# Mutating a nanobody against a STAS/SEC14 protein

The target is a STAS/SEC14 domain-containing protein from Oceanicoccus.

Target sequence: MNMPCVPKWLGKIIHWNFKGEITTEQLIDTFAELYGDARFDDTRGQVRNYREIKGAFTVEDVRKIAAYDRAAAKTNPYMKVAVVTTGHETHSAFAALYDAELYDTNWEISLFTCEEEALAWVG

Starting nanobody, numbered sequentially along the chain: QVQLVESGGGLVQAGGSLRLSCAASGFTFSNSIMAWYRQAPGKEREWVAAIVVDGGRARYADSVKGRFTISRDNAKNTVYLQMNSLKPEDTAVYYCNVFPIRDNRLTDPYWGQGTQVTVSA

Nothing here is measured in a lab: all structures and binding effects are computational predictions.

## CDR2 and the target's A96 to Y103 stretch

The binder's A50, in CDR2, grazes the target's A96. True or false: compared with the starting design, our baseline, A50V changes predicted binding very little.

Prediction: False; binding deteriorates. The valine packs against A96, but the binder's I33 and V52 both lose contact with the target's L97, and its R57 stops packing on the target's D99. The extra bulk may prop the surfaces apart, costing more than it gains.

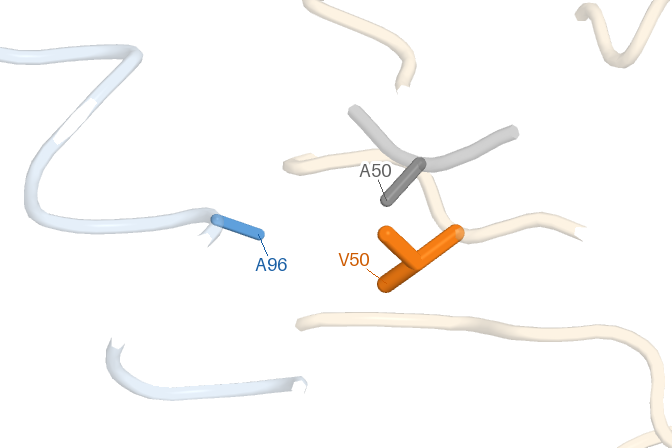
A50V beside the target's A96, with the old side chain in gray, the new one in orange and target residues in blue. In every panel, a dashed line is a polar contact in that particular model; the discussion ignores those that don't recur across predictions.

Further along CDR2, G56 brushes the target's A100 and Y103. Should I expect G56R to leave predicted binding intact, or change it?

Prediction: Change it, much for the worse. The variant has no reliable docked structure. Glycine fits tight spaces and allows unusual backbone angles, so arginine may crowd the target or distort the loop.

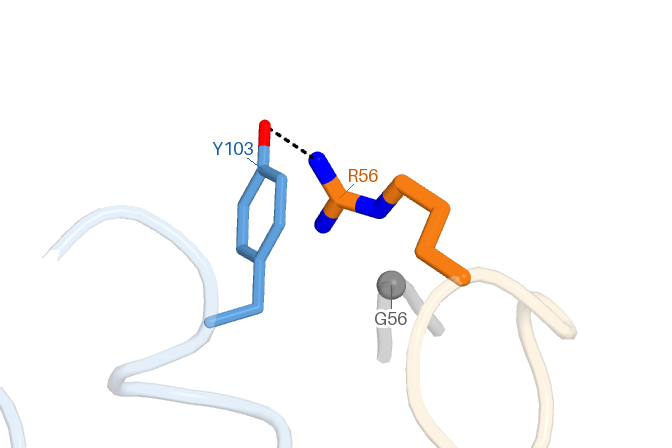
G56R with the target's Y103.

## Contacts made by CDR2 and CDR3

In CDR2, A58 lightly touches the target's D99. In CDR3, N104 hydrogen-bonds to the target's T58 and the backbones of V59 and E60, and packs against E60. Does combining A58M with N104D reduce predicted affinity?

Prediction: Yes, it reduces it. M58 finds no lasting contact. D104 keeps the backbone bond to V59 and packs against it, but loses the other hydrogen bonds and puts a negative charge near E60. The binder's R57 also trades contacts at the target's D99 and L102 for packing on A100. Repulsion is a plausible culprit, though the two mutations cannot be separated.

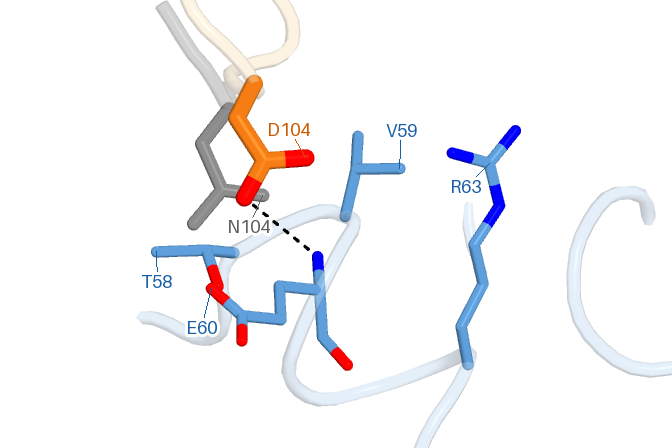
N104D among the target's T58, V59, E60 and R63.

The binder's G56 skims the target's A100 and Y103, while R105 in CDR3 skims V59. Give me a call on G56S with R105E: keep, cut, or indifferent?

Prediction: Cut; binding worsens sharply, and the complex cannot be modelled with confidence. Position 56 may tolerate even a small side chain poorly, or the new glutamate may be unwelcome near the target's acidic E60. Either or both could be responsible.

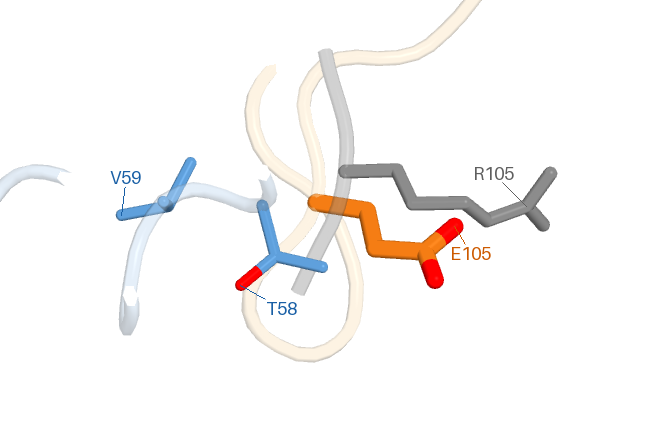
R105E next to the target's T58 and V59.

The binder's N104 still has its hydrogen bonds along the target's T58 to E60. How does N104G look for predicted binding?

Prediction: Very poor; binding deteriorates so far that no convincing complex emerges. Glycine can still form backbone hydrogen bonds, but it removes the side-chain amide and makes the loop more flexible. Asparagine probably helps hold this part of CDR3 in place.

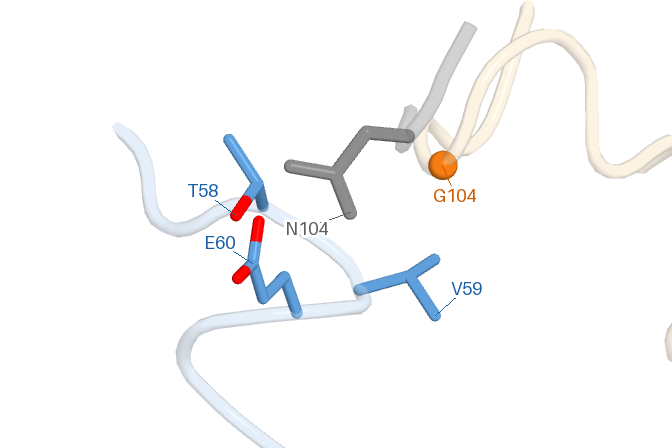
N104G facing the target's T58, V59 and E60.

The binder's R57 forms a salt bridge with the target's D99, hydrogen-bonds to the backbones of D99, L102, T105 and W107, and packs on D99, L102 and Y103. The binder's L106 rests on the target's V59 and F94. True or false: R57Y with L106N changes predicted binding very little.

Prediction: False; binding deteriorates badly, and the binder's placement becomes uncertain. Tyrosine cannot reproduce arginine's charge or its fan of hydrogen-bond donors, while asparagine brings a polar group to a greasy patch. How the damage divides between them is unknown.

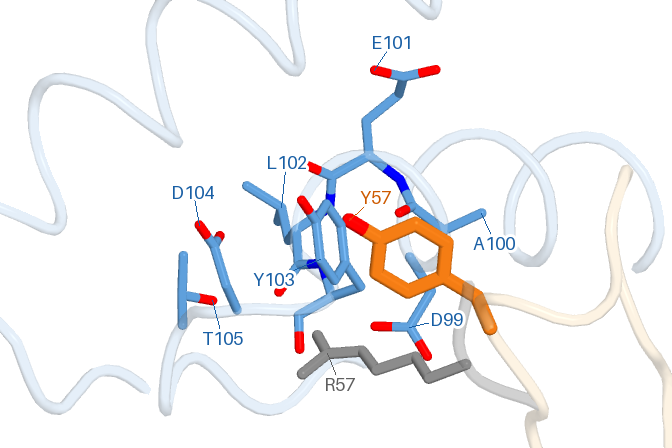
R57Y, overlaid on the baseline's pose, with the target's D99 through T105.

I101 in CDR3 packs against the target's V59. Should I expect I101D to leave predicted binding intact, or change it?

Prediction: Change it, greatly for the worse. No dependable binding mode is found. Aspartate likely pays heavily to shed its water beside a valine that offers nothing to balance the charge.

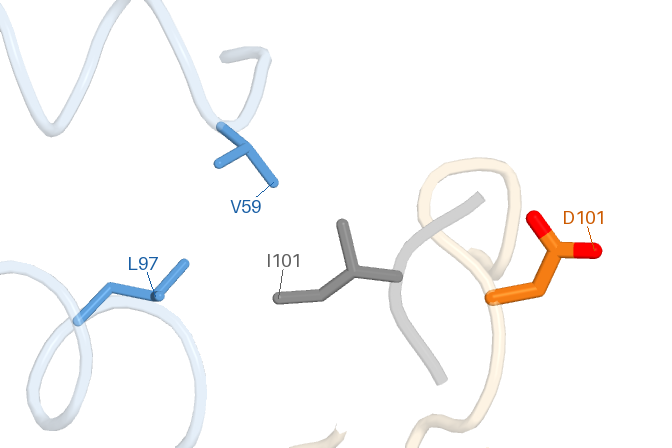
I101D, overlaid on the baseline's pose, near the target's V59 and L97.

G55 in CDR2 has no consistent contact with the target. Does G55T reduce predicted affinity?

Prediction: No, it raises it, and G55T joins the baseline. The threonine makes no consistent contact either, but other residues rearrange. The binder's framework Y37 gains a hydrogen bond to the target's S92. The binder's R57 gives up its contacts with D99, salt bridge included, and now packs on A100 and hydrogen-bonds to Y103. Threonine may change the loop's preferred shape, though the contacts alone don't explain the gain.

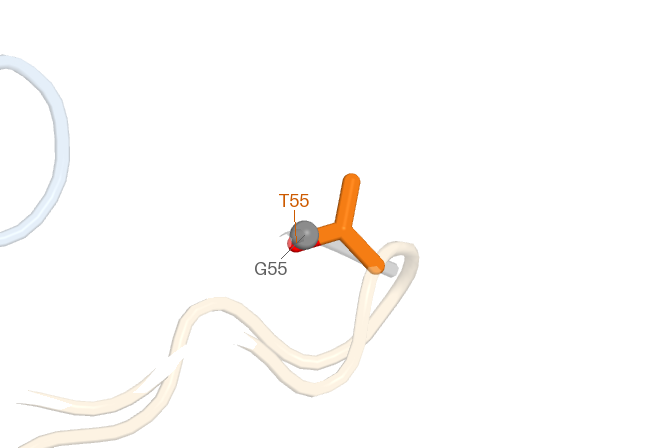
G55T, with no target residue close enough to draw.

In this baseline, the binder's N104 remains hydrogen-bonded along the target's T58 to E60. Give me a call on N104T: keep, cut, or indifferent?

Prediction: Cut; binding worsens. Threonine preserves the backbone bond to V59 and the packing on E60, but loses the hydrogen bonds to T58 and the E60 backbone. Together with the aspartate and glycine variants, this suggests that the site needs the particular reach and bonding pattern of asparagine's neutral amide.

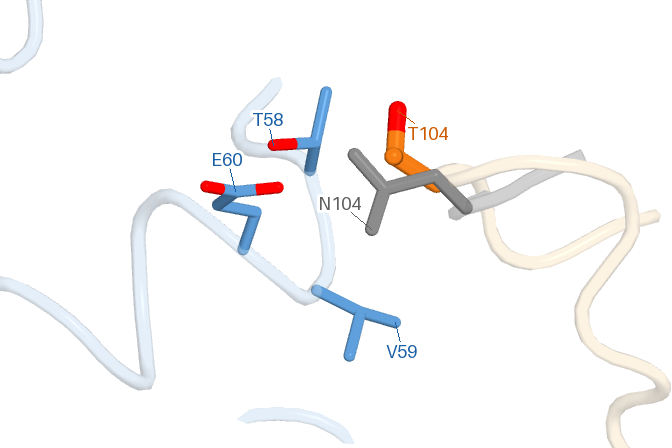
N104T alongside the target's T58, V59 and E60.

## The helical face and its edges

V52 in CDR2 packs on the target's A100. How does V52S look for predicted binding?

Prediction: Very poor; binding falls steeply, with no trustworthy structure for the complex. This side of the target's helix presents A96, L97 and A100, all nonpolar. A small, polar serine probably covers them badly.

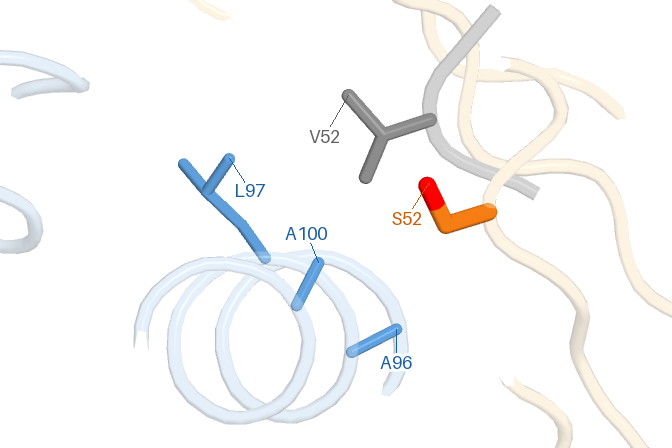
V52S opposite the target's A96, L97 and A100.

F99 in CDR3 lies against the target's E89, T90 and A93. True or false: compared with the baseline, F99D changes predicted binding very little.

Prediction: False; binding deteriorates severely, and the docking is no longer reliable. The mutation removes the ring's packing and would place a carboxylate beside the target's E89, so repulsion and the cost of burying a charge are likely causes.

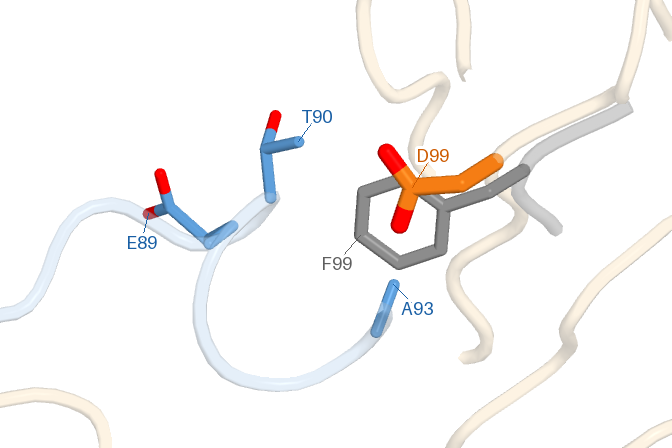
F99D with the target's E89, T90 and A93.

I33 in CDR1 packs on the target's A93, and L106 in CDR3 on V59, A93 and F94. Should I expect I33A with L106Y to leave predicted binding intact, or change it?

Prediction: Change it, much for the worse. The binder docks differently, with A33 against the target's L97 and Y106 lacking any stable contact. Shrinking one side chain while enlarging another may spoil the fit to the helix. Both variants that replace L106 fare badly, but each carries a second mutation, so neither isolates its role.

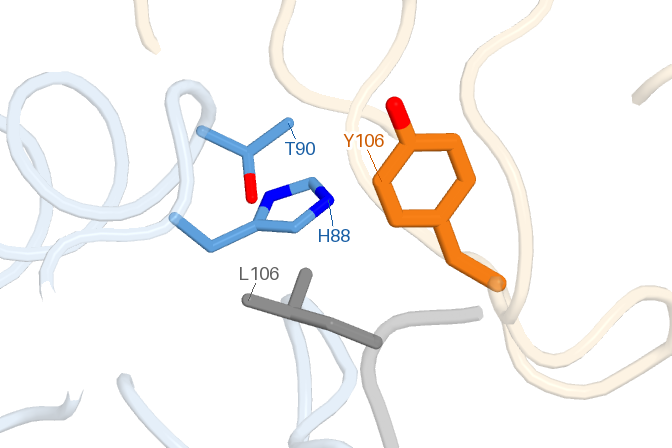
L106Y near the target's H88 and T90, with the old binder overlaid on the variant's pose.

The binder's R105 makes only glancing contact with the target's T58 and V59. Does R105S reduce predicted affinity?

Prediction: Yes, it reduces it. Serine just grazes V59, and so small a contact change hardly explains the loss. Arginine's positive charge may help near the target's E60, which would also fit the poor showing of the variant carrying R105E.

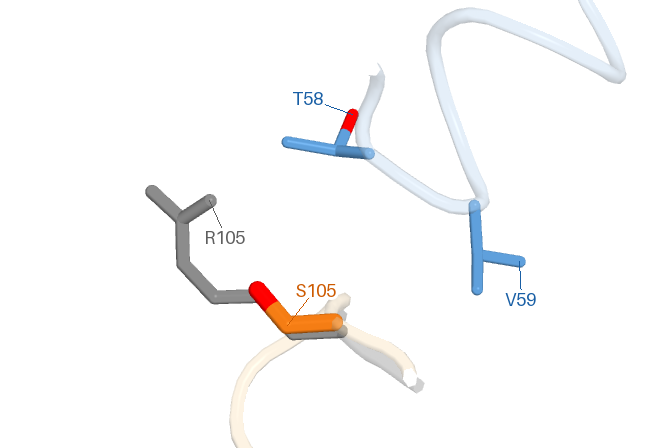
R105S by the target's T58 and V59.

In CDR3, N97 has no regular contact with the target, while F99 packs on E89, T90 and A93. Give me a call on N97S with F99Q: keep, cut, or indifferent?

Prediction: Keep; binding improves, and both mutations enter the baseline. S97 still has no regular contact, while Q99 replaces the ring's packing with a hydrogen bond to T90. The binder's Y37 swaps its bond to S92 for packing on E89, and its R59 gains a hydrogen bond to the target's I109 backbone.

Position 99 therefore need not be aromatic. A neutral amide may suit this polar spot where aspartate's charge does not, although N97S could share the credit.

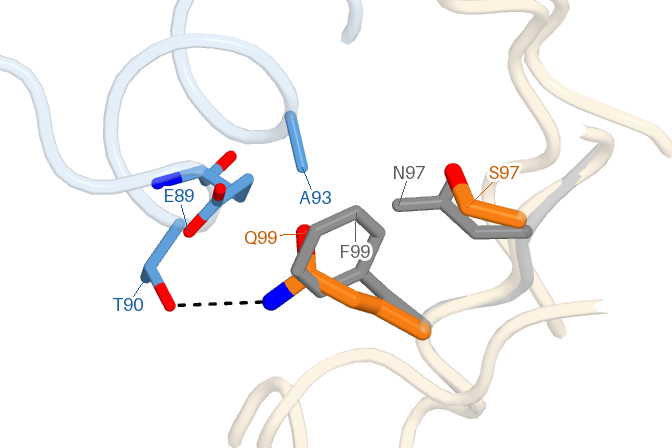
F99Q and N97S, with the target's E89, T90 and A93.

R59 in CDR2 packs on the target's A95, A96 and D99, forms a salt bridge with D99, and hydrogen-bonds to the I109 backbone. How does R59L look for predicted binding?

Prediction: Promising; binding improves, and R59L is carried forward. Leucine packs on the same residues without the salt bridge or hydrogen bond. The binder's framework W47 gains contact with the target's L111 and its Q99 with E89, while its I33 loses contact with L97. A compact hydrophobic side chain probably suits the alanines better, and arginine's polar bonds may not have repaid the cost of stripping away water.

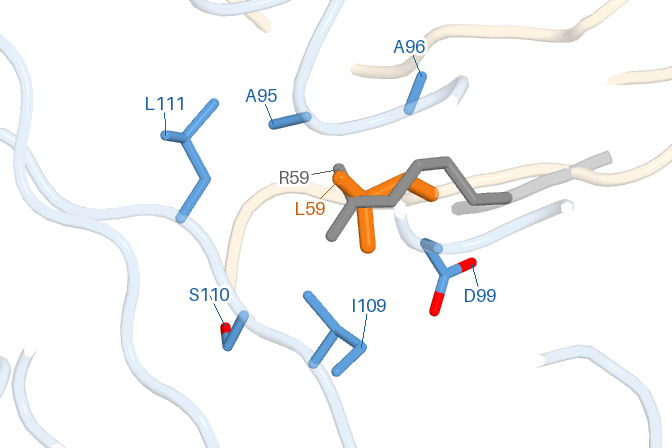
R59L among the target's A95, A96, D99, I109, S110 and L111.

T107 in CDR3 just reaches the target's T90. True or false: compared with the baseline, T107A changes predicted binding very little.

Prediction: True. Alanine has no persistent contact with the target, suggesting that the threonine's light touch adds little. The baseline keeps T107.

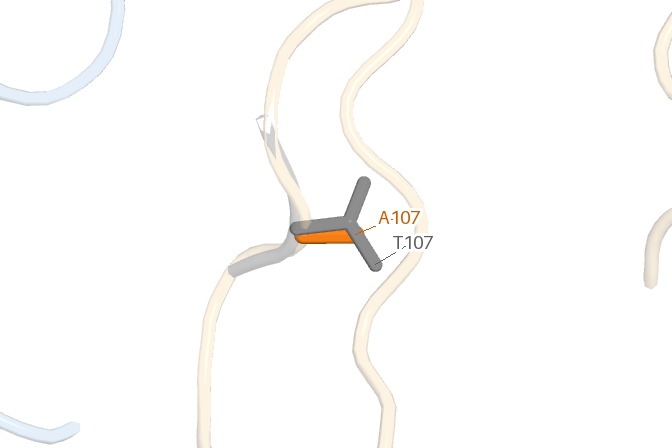
T107A, with no target residue near enough to show.

## What this target wants from a binder

The best design carries G55T, R59L, N97S and F99Q. It is predicted to bind far better than the starting nanobody, with a confidently modelled interface.

Final sequence: QVQLVESGGGLVQAGGSLRLSCAASGFTFSNSIMAWYRQAPGKEREWVAAIVVDTGRALYADSVKGRFTISRDNAKNTVYLQMNSLKPEDTAVYYCSVQPIRDNRLTDPYWGQGTQVTVSA

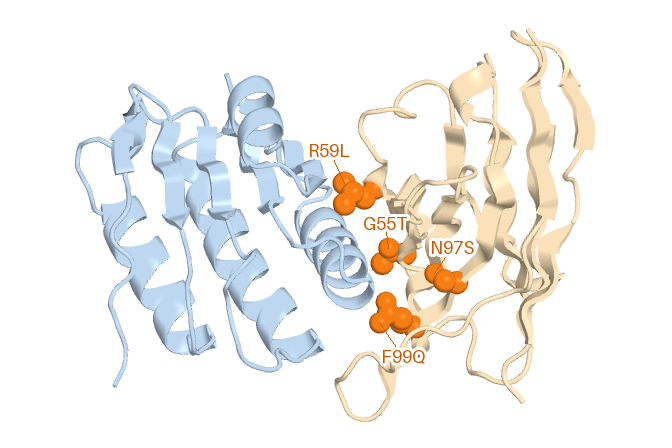
The whole final complex, with the target in pale blue, the binder in pale orange and the side chains that differ from the start as orange spheres.

The predictions favor modestly sized hydrophobic side chains across the target's helical face. The binder's I33 covers A93, V52 covers A96, L97 and A100, and L59 covers A95, A96 and D99. In CDR3, I101 and L106 meet the target's V59, with L106 also reaching F94. Framework W47 extends the packing to the target's S92 and L111.

At the edges, they favor neutral amides: N104 for hydrogen bonds along the target's T58 to E60, and Q99, tested together with S97, for a bond to T90. The binder's Y37, P109 and W111 gather around the target's E89. Arginine is worth retaining at binder position 105, beside T58, and probably at 57, against A100 and Y103, though neither starting salt bridge to D99 survives. Within CDR2, the preferred pairing is threonine at 55 and glycine at 56.

The predictions argue against extra bulk at binder positions 50 and 56, polar replacements at 52 and 101, and acidic side chains near the target's E60 or E89.